# Fitting a minibinder to the helices of a DUF2383 domain

The surface covered by this binder was mostly helical, a mix of charged, polar and hydrophobic side chains on a DUF2383 domain-containing protein from a species of Fulvivirga. The binder, 63 residues long, lay against it with two helices joined by a loop.

Target sequence: MTMNEEVMDALHSILKQTNNATRDYHKAAEAVGSLSLKIFLEDQIVQRSEFMSTLARQIEDSGIRSIHEGKVHSTWMDMNTAISLGSEAAIIRECIRGEKAARDEYEKLLKCDLSETGDAKKLLTDQLIRGRQVINRLEVMQTIK

Starting binder: MDIERLRRRVRILERSIEVFERFYDFMGDDDDDDPPDIYESVEIARRLIRRYKEIIKDLERRR

Predicted starting complex, target first:
């Protein structure tokens, strides 16, 4: 696998994980009773949609198509299990786990040589920073609850 | 949440839907006959847009 193929496979993986995150944030937002938590979870849907569209545009502009095998392993979130426990704390813990998994994927990709990918490095760095801010906010919510 | 924040959410979601639909066509090669997972994310975005527009209308009536 060439370096460009490895990078494009990783970008595709991040897109699939972000799509899965959007679905899981929606499930969580439908399940929580707290209005403030529902609003926060919907904010994450909006932010993840923006992340996906920005990444998709970057991939489209590169003209490079991923060689990918069609399956992304979902270790990002187990939201159905968290919801079935019936506690907002379980939902918050699962969000933290999923966001940290996403952080790790961004960090792995940023260790690659991205010098030939145009502005992708700056875009991925911005999304990583924003994801770290989400983790910090979730961890604050976890200690208050 | 005020009307301007809701309008910003709507703009972001509407733009994201346009990009998702175009990007899926770009990545597709006619052998993908299953509904893609991203279609559900598009539908979620459309439902949020509808809710936010209803809330905006309600807020505009209360002034």
């Amino acid at each position: 696998m060439t370096m460009n193929e490895e990078v494009m496979d990783a970008l595709h993986s991040i897109l699939k994980q972000t799509n899965n995150a959007t679905r899981d944030y929606h499930k969580a937002a439908e399940a929580v009773g707290s209005l403030s938590l529902k609003i926060f979870l919907e904010d994450q849907i909006v932010q993840r949609s923006e992340f996906m569209s920005t990444l998709a545009r970057q991939i489209e502009d590169s003209g490079i198509r991923s060689i990918h095998e069609g399956k992304v392993h979902s270790t990002w979130m187990d939201m159905n299990t968290a919801i079935s426990l019936g506690s907002e704390a379980a939902i918050i813990r699962e969000c933290i786990r999923g966001e940290k998994a996403a952080r790790d994927e961004y960090e792995k990709l940023l260790k690659c040589d991205l010098s030939e990918t145009g502005d992708a490095k700056k875009l991925l760095t911005d999304q990583l920073i924003r994801g770290r801010q989400v983790i910090n906010r979730l961890e604050v919510m976890q200690t208050i609850k | 949440m005020d009307i301007e924040r809701l309008r910003r959410r709507v703009r972001i979601l509407e733009r994201s839907i346009e990009v998702f639909e175009r990007f899926y066509d770009f990545m597709g090669d006619d052998d993908d006959d299953d509904p893609p997972d991203i279609y559900e994310s598009v539908e979620i975005a459309r439902r949020l847009i509808r809710r936010y527009k209803e809330i905006i209308k309600d807020l505009e009536r209360r002034r």

All structures and changes in binding described here were predicted by computer, and none was measured in an experiment. Each design was built on and compared with the reference, meaning the best design up to that point.

## 1. I12->R, F26->N, M27->Y and D29->E

These mutations left predicted affinity about where it was, so the starting binder remained the reference. The pose shifted. Binder R12 added a salt bridge to the target's E50, while N26 traded packing against the target's E60 and R65 for hydrogen bonds. Y27 leaned on that same arginine, and E29 found no steady partner. The new polar contacts brought no net gain.

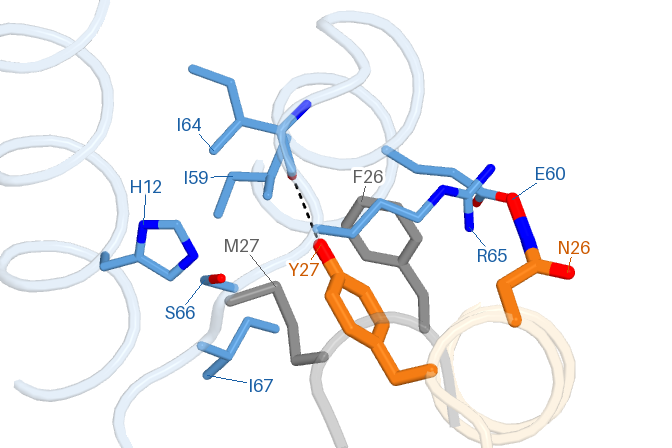
F26->N and M27->Y near the target's E60 and R65, with old side chains in gray, new ones in orange and target residues in blue. Dashes in these pictures mark polar contacts in a single prediction; only those that persist from model to model count as bonds in the text.

## 2. A45->K

This design ranked higher and became the reference. Alanine 45, on the binder's second helix, had made no steady contact. Lysine packed against the target's T22 and hydrogen-bonded to its S49, probably because a long, flexible chain with a polar tip could span the gap. On the first helix, binder F23 also gained packing against the target's H12 and E60.

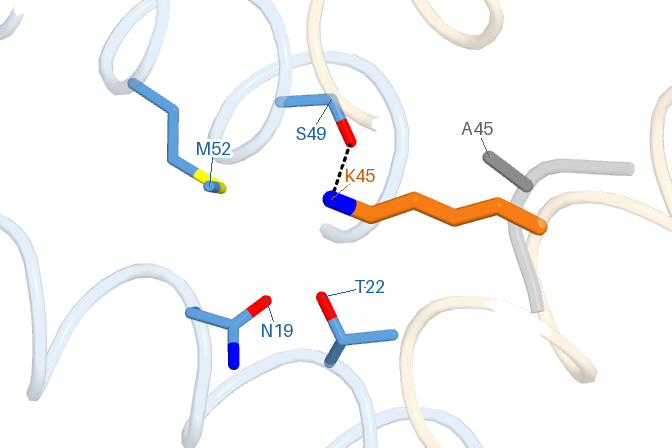
A45->K among the target's N19, T22, S49 and M52.

## 3. S16->H

Predicted affinity fell sharply. The serine, on the binder's first helix, had rested against the target's S49. Histidine hydrogen-bonded to that residue and reached the target's M52, but binder V19, R22 and F23 each lost a contact farther along the helix. The ring may have been too bulky for so close an approach.

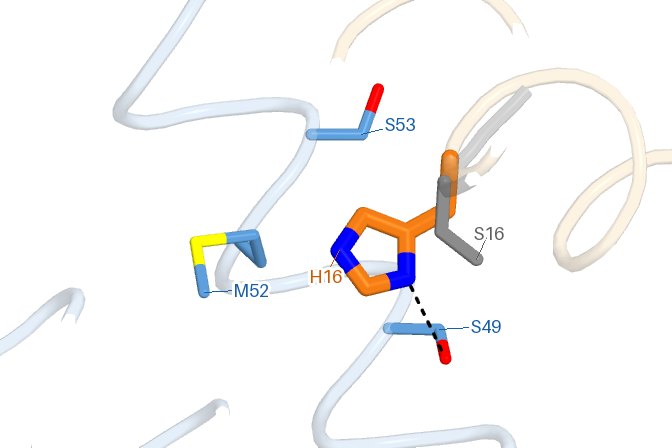
S16->H beside the target's S49, M52 and S53.

## 4. V19->L

Leucine here was expected to hurt binding. The binder's valine had packed against the target's M52, S53 and A56, whereas leucine kept only S53, and binder K45 lost its hydrogen bond. The larger side chain touched less, which suggested that the site suited a compact residue.

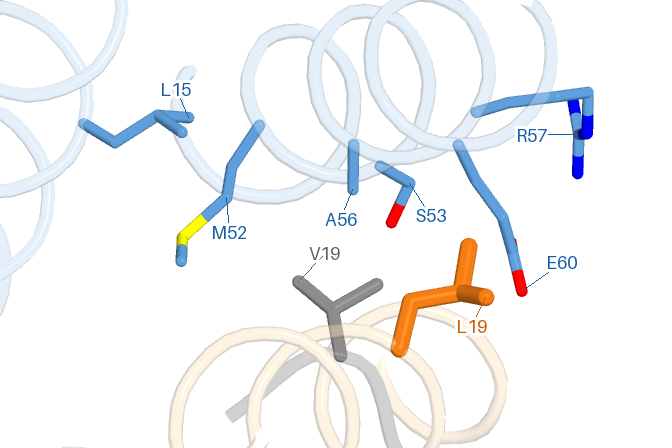
V19->L with the target's M52, S53 and A56.

## 5. I12->L, F26->R, S41->N and I44->L

The combination ranked lower. Binder N41 made additional hydrogen bonds around the target's N19 and T22, but the other mutations shed packing: L12 with the target's S49, R26 with its G70, and L44 with its T22 and R23. Binder K45 again lost its hydrogen bond. The looser fit may have outweighed the gains, though no single mutation could be blamed.

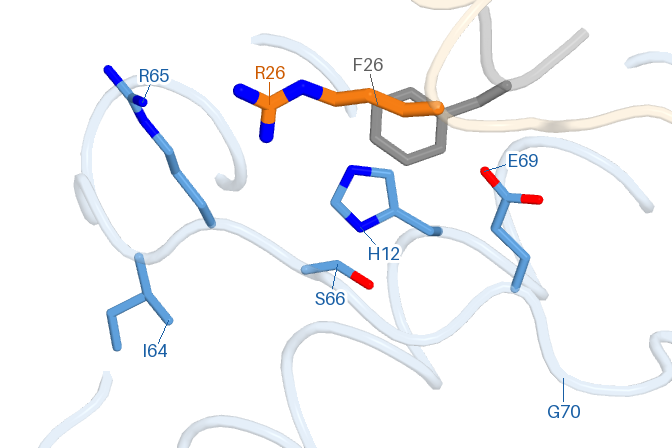
F26->R near the target's H12 and G70.

## 6. F23->V, F26->R, K45->A and L48->S

A large drop in predicted affinity followed, along with a shift in pose. Binder F23 had spread across the target's H12, L15, A56, I59 and E60, while valine reached only A56 and E60. Binder R26 had no steady contact, A45 gave up the lysine's interactions, and S48 only grazed the target's I45, where leucine had packed. Both helices had lost nonpolar contact, a likely cause of the drop.

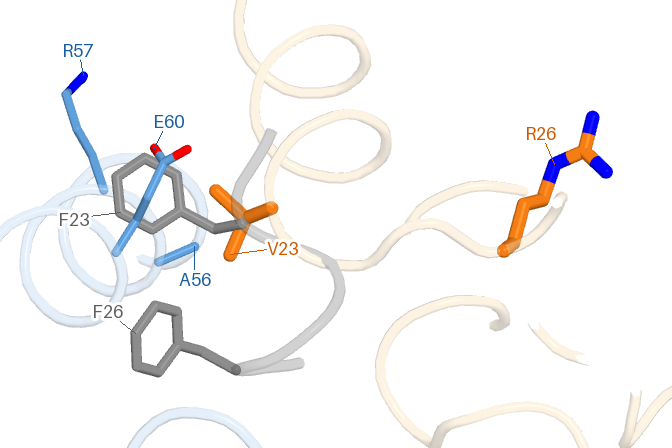
F23->V and F26->R near the target's A56, R57 and E60, with the old binder laid onto the new pose.

## 7. R9->H, S16->V, D29->G and R47->Y

This set was expected to hurt, and the pose moved. Binder H9 still packed on the target's V46 but lacked arginine's salt bridge to D43, and G29 gave up a bridge to the target's K16. Binder V16 stayed against the target's S49, while Y47 replaced a hydrogen bond to the target's H26 with packing. Either the lost charge pairs or extra bulk at position 16 could have contributed.

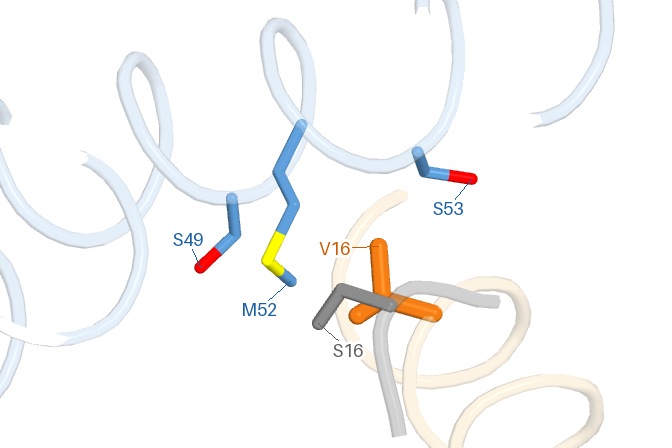
S16->V facing the target's S49, M52 and S53.

## 8. I12->H, L13->K, S16->K and D37->Q

The design ranked far lower, and the prediction could not place it on the target with confidence. Binder I12, L13 and S16 had packed along the target's V46, S49 and E50, while D37 only brushed its R23. Crowding that snug stretch of the first helix with large polar side chains may have spoiled the fit, but there were no reliable new contacts to check.

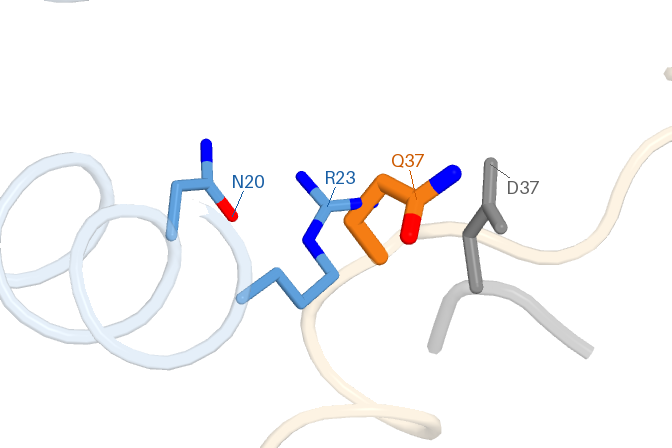
D37->Q near the target's N20 and R23, with the variant laid onto the earlier design's pose.

## 9. R8->E

Reversing this charge made little difference to predicted affinity, and the mutation was not kept. Binder R8 had formed a salt bridge with the target's E50, whereas glutamate made no steady contact. The bridge appeared dispensable, as charge pairs exposed to water often are.

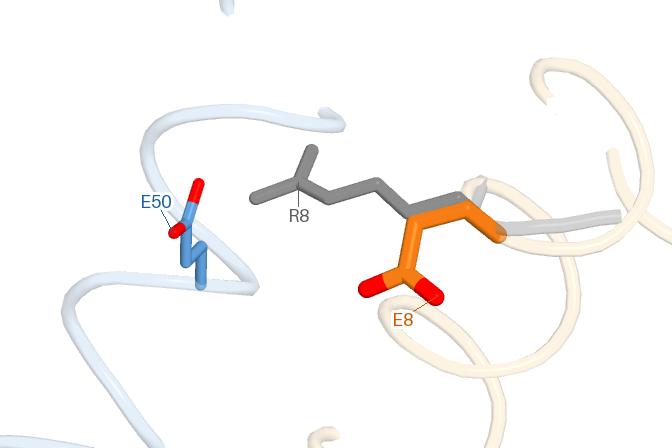
R8->E opposite the target's E50.

## 10. E40->N

The ranking hardly moved, so the reference stood. Binder E40, on the second helix, had packed against the target's R23, and the shorter asparagine no longer held that contact. It had apparently contributed little.

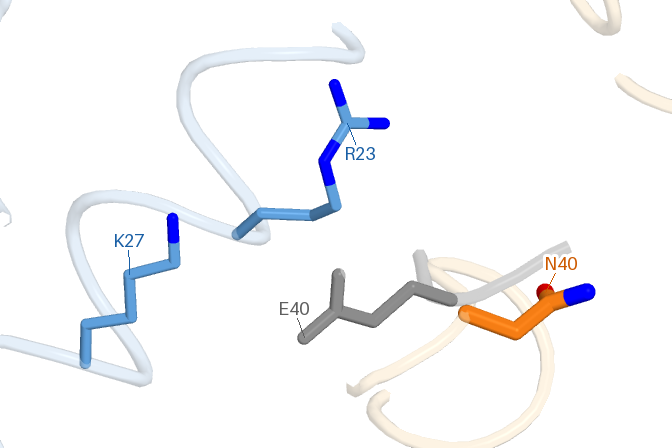
E40->N near the target's R23 and K27.

## 11. R8->Y

With tyrosine, predicted affinity fell. The binder's new ring scarcely reached the target's E50, and the salt bridge was gone. Glutamate had lost the same bridge without penalty, however, so the contacts did not explain this result.

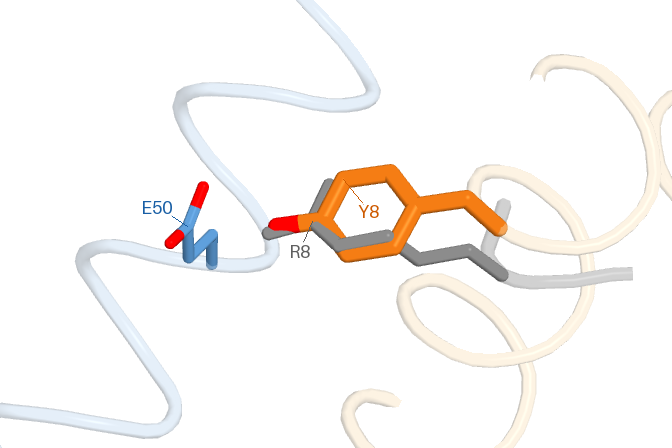
R8->Y beside the target's E50.

## 12. V19->T, I38->S, E40->V and I44->Q

Together these mutations were expected to help, and all were carried into a new reference. Binder T19, about the size of valine, kept the packing on the target's M52 and A56 and added a hydrogen bond to its S53.

On the second helix, I38 had had no steady partner, but S38 hydrogen-bonded to the target's N19 and N20. Binder V40 still packed on the target's R23. Q44 bonded to that arginine's backbone and kept packing against it and the target's H26. Binder D37 also gained a salt bridge to the target's K27. Adding polar contacts while retaining most of the packing seemed to suit this surface, although no mutation was tested alone.

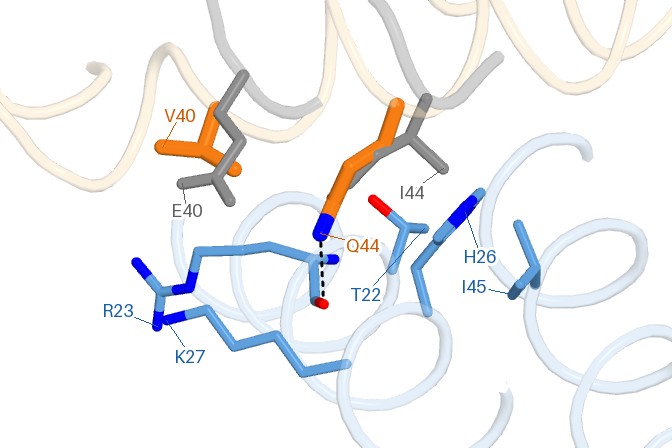
I44->Q and E40->V by the target's T22, R23, H26 and K27.

## 13. R8->W, R9->Q, F23->H and F26->I

This design ranked below the new reference. Binder W8 lost the salt bridge to the target's E50, and Q9 exchanged bridges to the target's E42 and D43 for a hydrogen bond to D43. Binder H23 no longer reached the target's H12, L15 or I59. Although I26 packed on the first two of those, it may not have made up for the smaller, more polar ring at position 23.

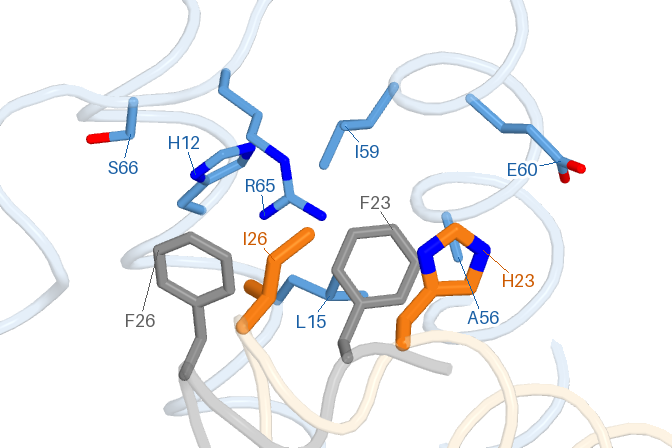
F23->H and F26->I near the target's H12, L15, A56 and I59.

## 14. L13->E, F23->L, D37->A and S38->T

Predicted affinity dropped steeply. Binder E13 gained a hydrogen bond to the target's S49, but L23 touched only the target's A56 and E60, suggesting that being hydrophobic was not enough without phenylalanine's reach. On the second helix, A37 lost salt bridges to the target's R23 and K27, and T38 lost the serine's hydrogen bonds. The cost could have come from either helix.

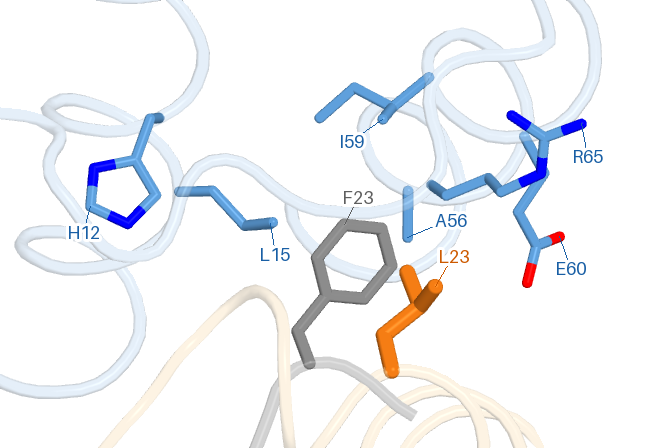
F23->L among the target's H12, L15, A56, I59 and E60.

## 15. R51->N

The mutation was expected to be roughly neutral and was not carried forward. Binder R51 had formed a salt bridge with the target's E42, while asparagine made no steady contact. Binder R9 and Y52 also engaged that glutamate, perhaps making the arginine redundant.

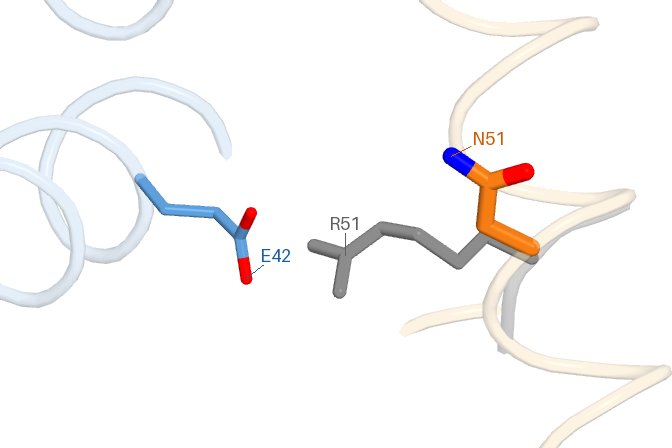
R51->N next to the target's E42.

## 16. S16->A, F23->V, D37->L and L48->A

This combination ranked much lower. Binder A16 still packed on the target's S49, but V23 made only glancing contact with the target's A56 and E60. Binder L37 could not form aspartate's salt bridges, and A48 lost leucine's packing on the target's H26, E42 and I45. As in design 6, shrinking positions 23 and 48 together probably removed support from both helices.

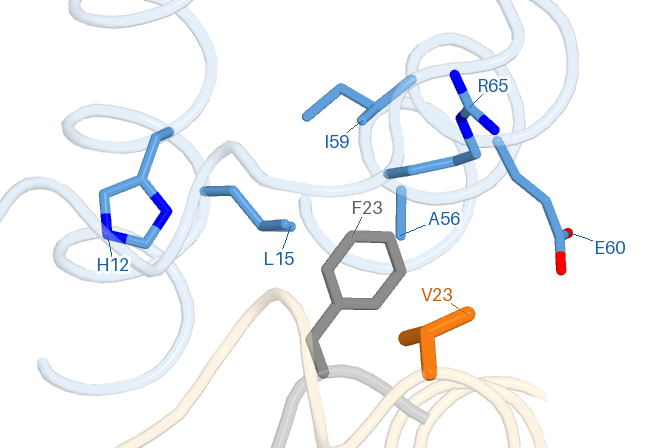
F23->V with the target's L15, A56, I59 and E60.

## What this target wants from a binder

Design 12 was the best overall. It carried V19->T, I38->S, E40->V, I44->Q and A45->K, ranked far above the starting binder and had a confidently predicted interface.

Final binder: MDIERLRRRVRILERSIETFERFYDFMGDDDDDDPPDSYVSVEQKRRLIRRYKEIIKDLERRR

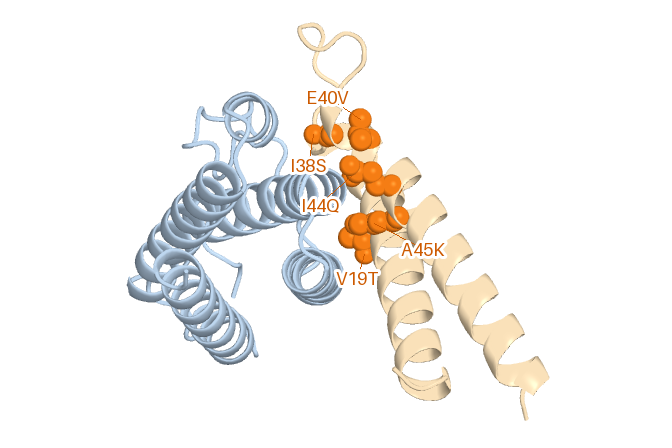
The final complex, with the target in pale blue, the binder in pale orange and side chains that differ from the start as orange spheres.

On the binder's first helix, the predictions favored compact residues near the target's S49, M52 and S53: serine at 16, and threonine or valine at 19. They also favored phenylalanine at 23, covering the target's L15, A56 and I59. Every design that replaced it ranked lower, though each carried other mutations. Binder I12 packed on the target's V46, and R9 paired with its E42 and D43.

On the second helix, the clearest predicted gain came from lysine at 45, reaching the target's T22 and S49. The favored design also had leucine at 48 against the target's I45, and polar residues at 37, 38, 41 and 44 along the target's N19 to K27, though these were only tested in groups.

The salt bridges from binder positions 8 and 51 could each be lost at little predicted cost. The predictions argued against bulk at 16 and 19, aromatic rings at 8, smaller side chains at 23 and 48, and hydrogen bonds gained at the expense of broad packing.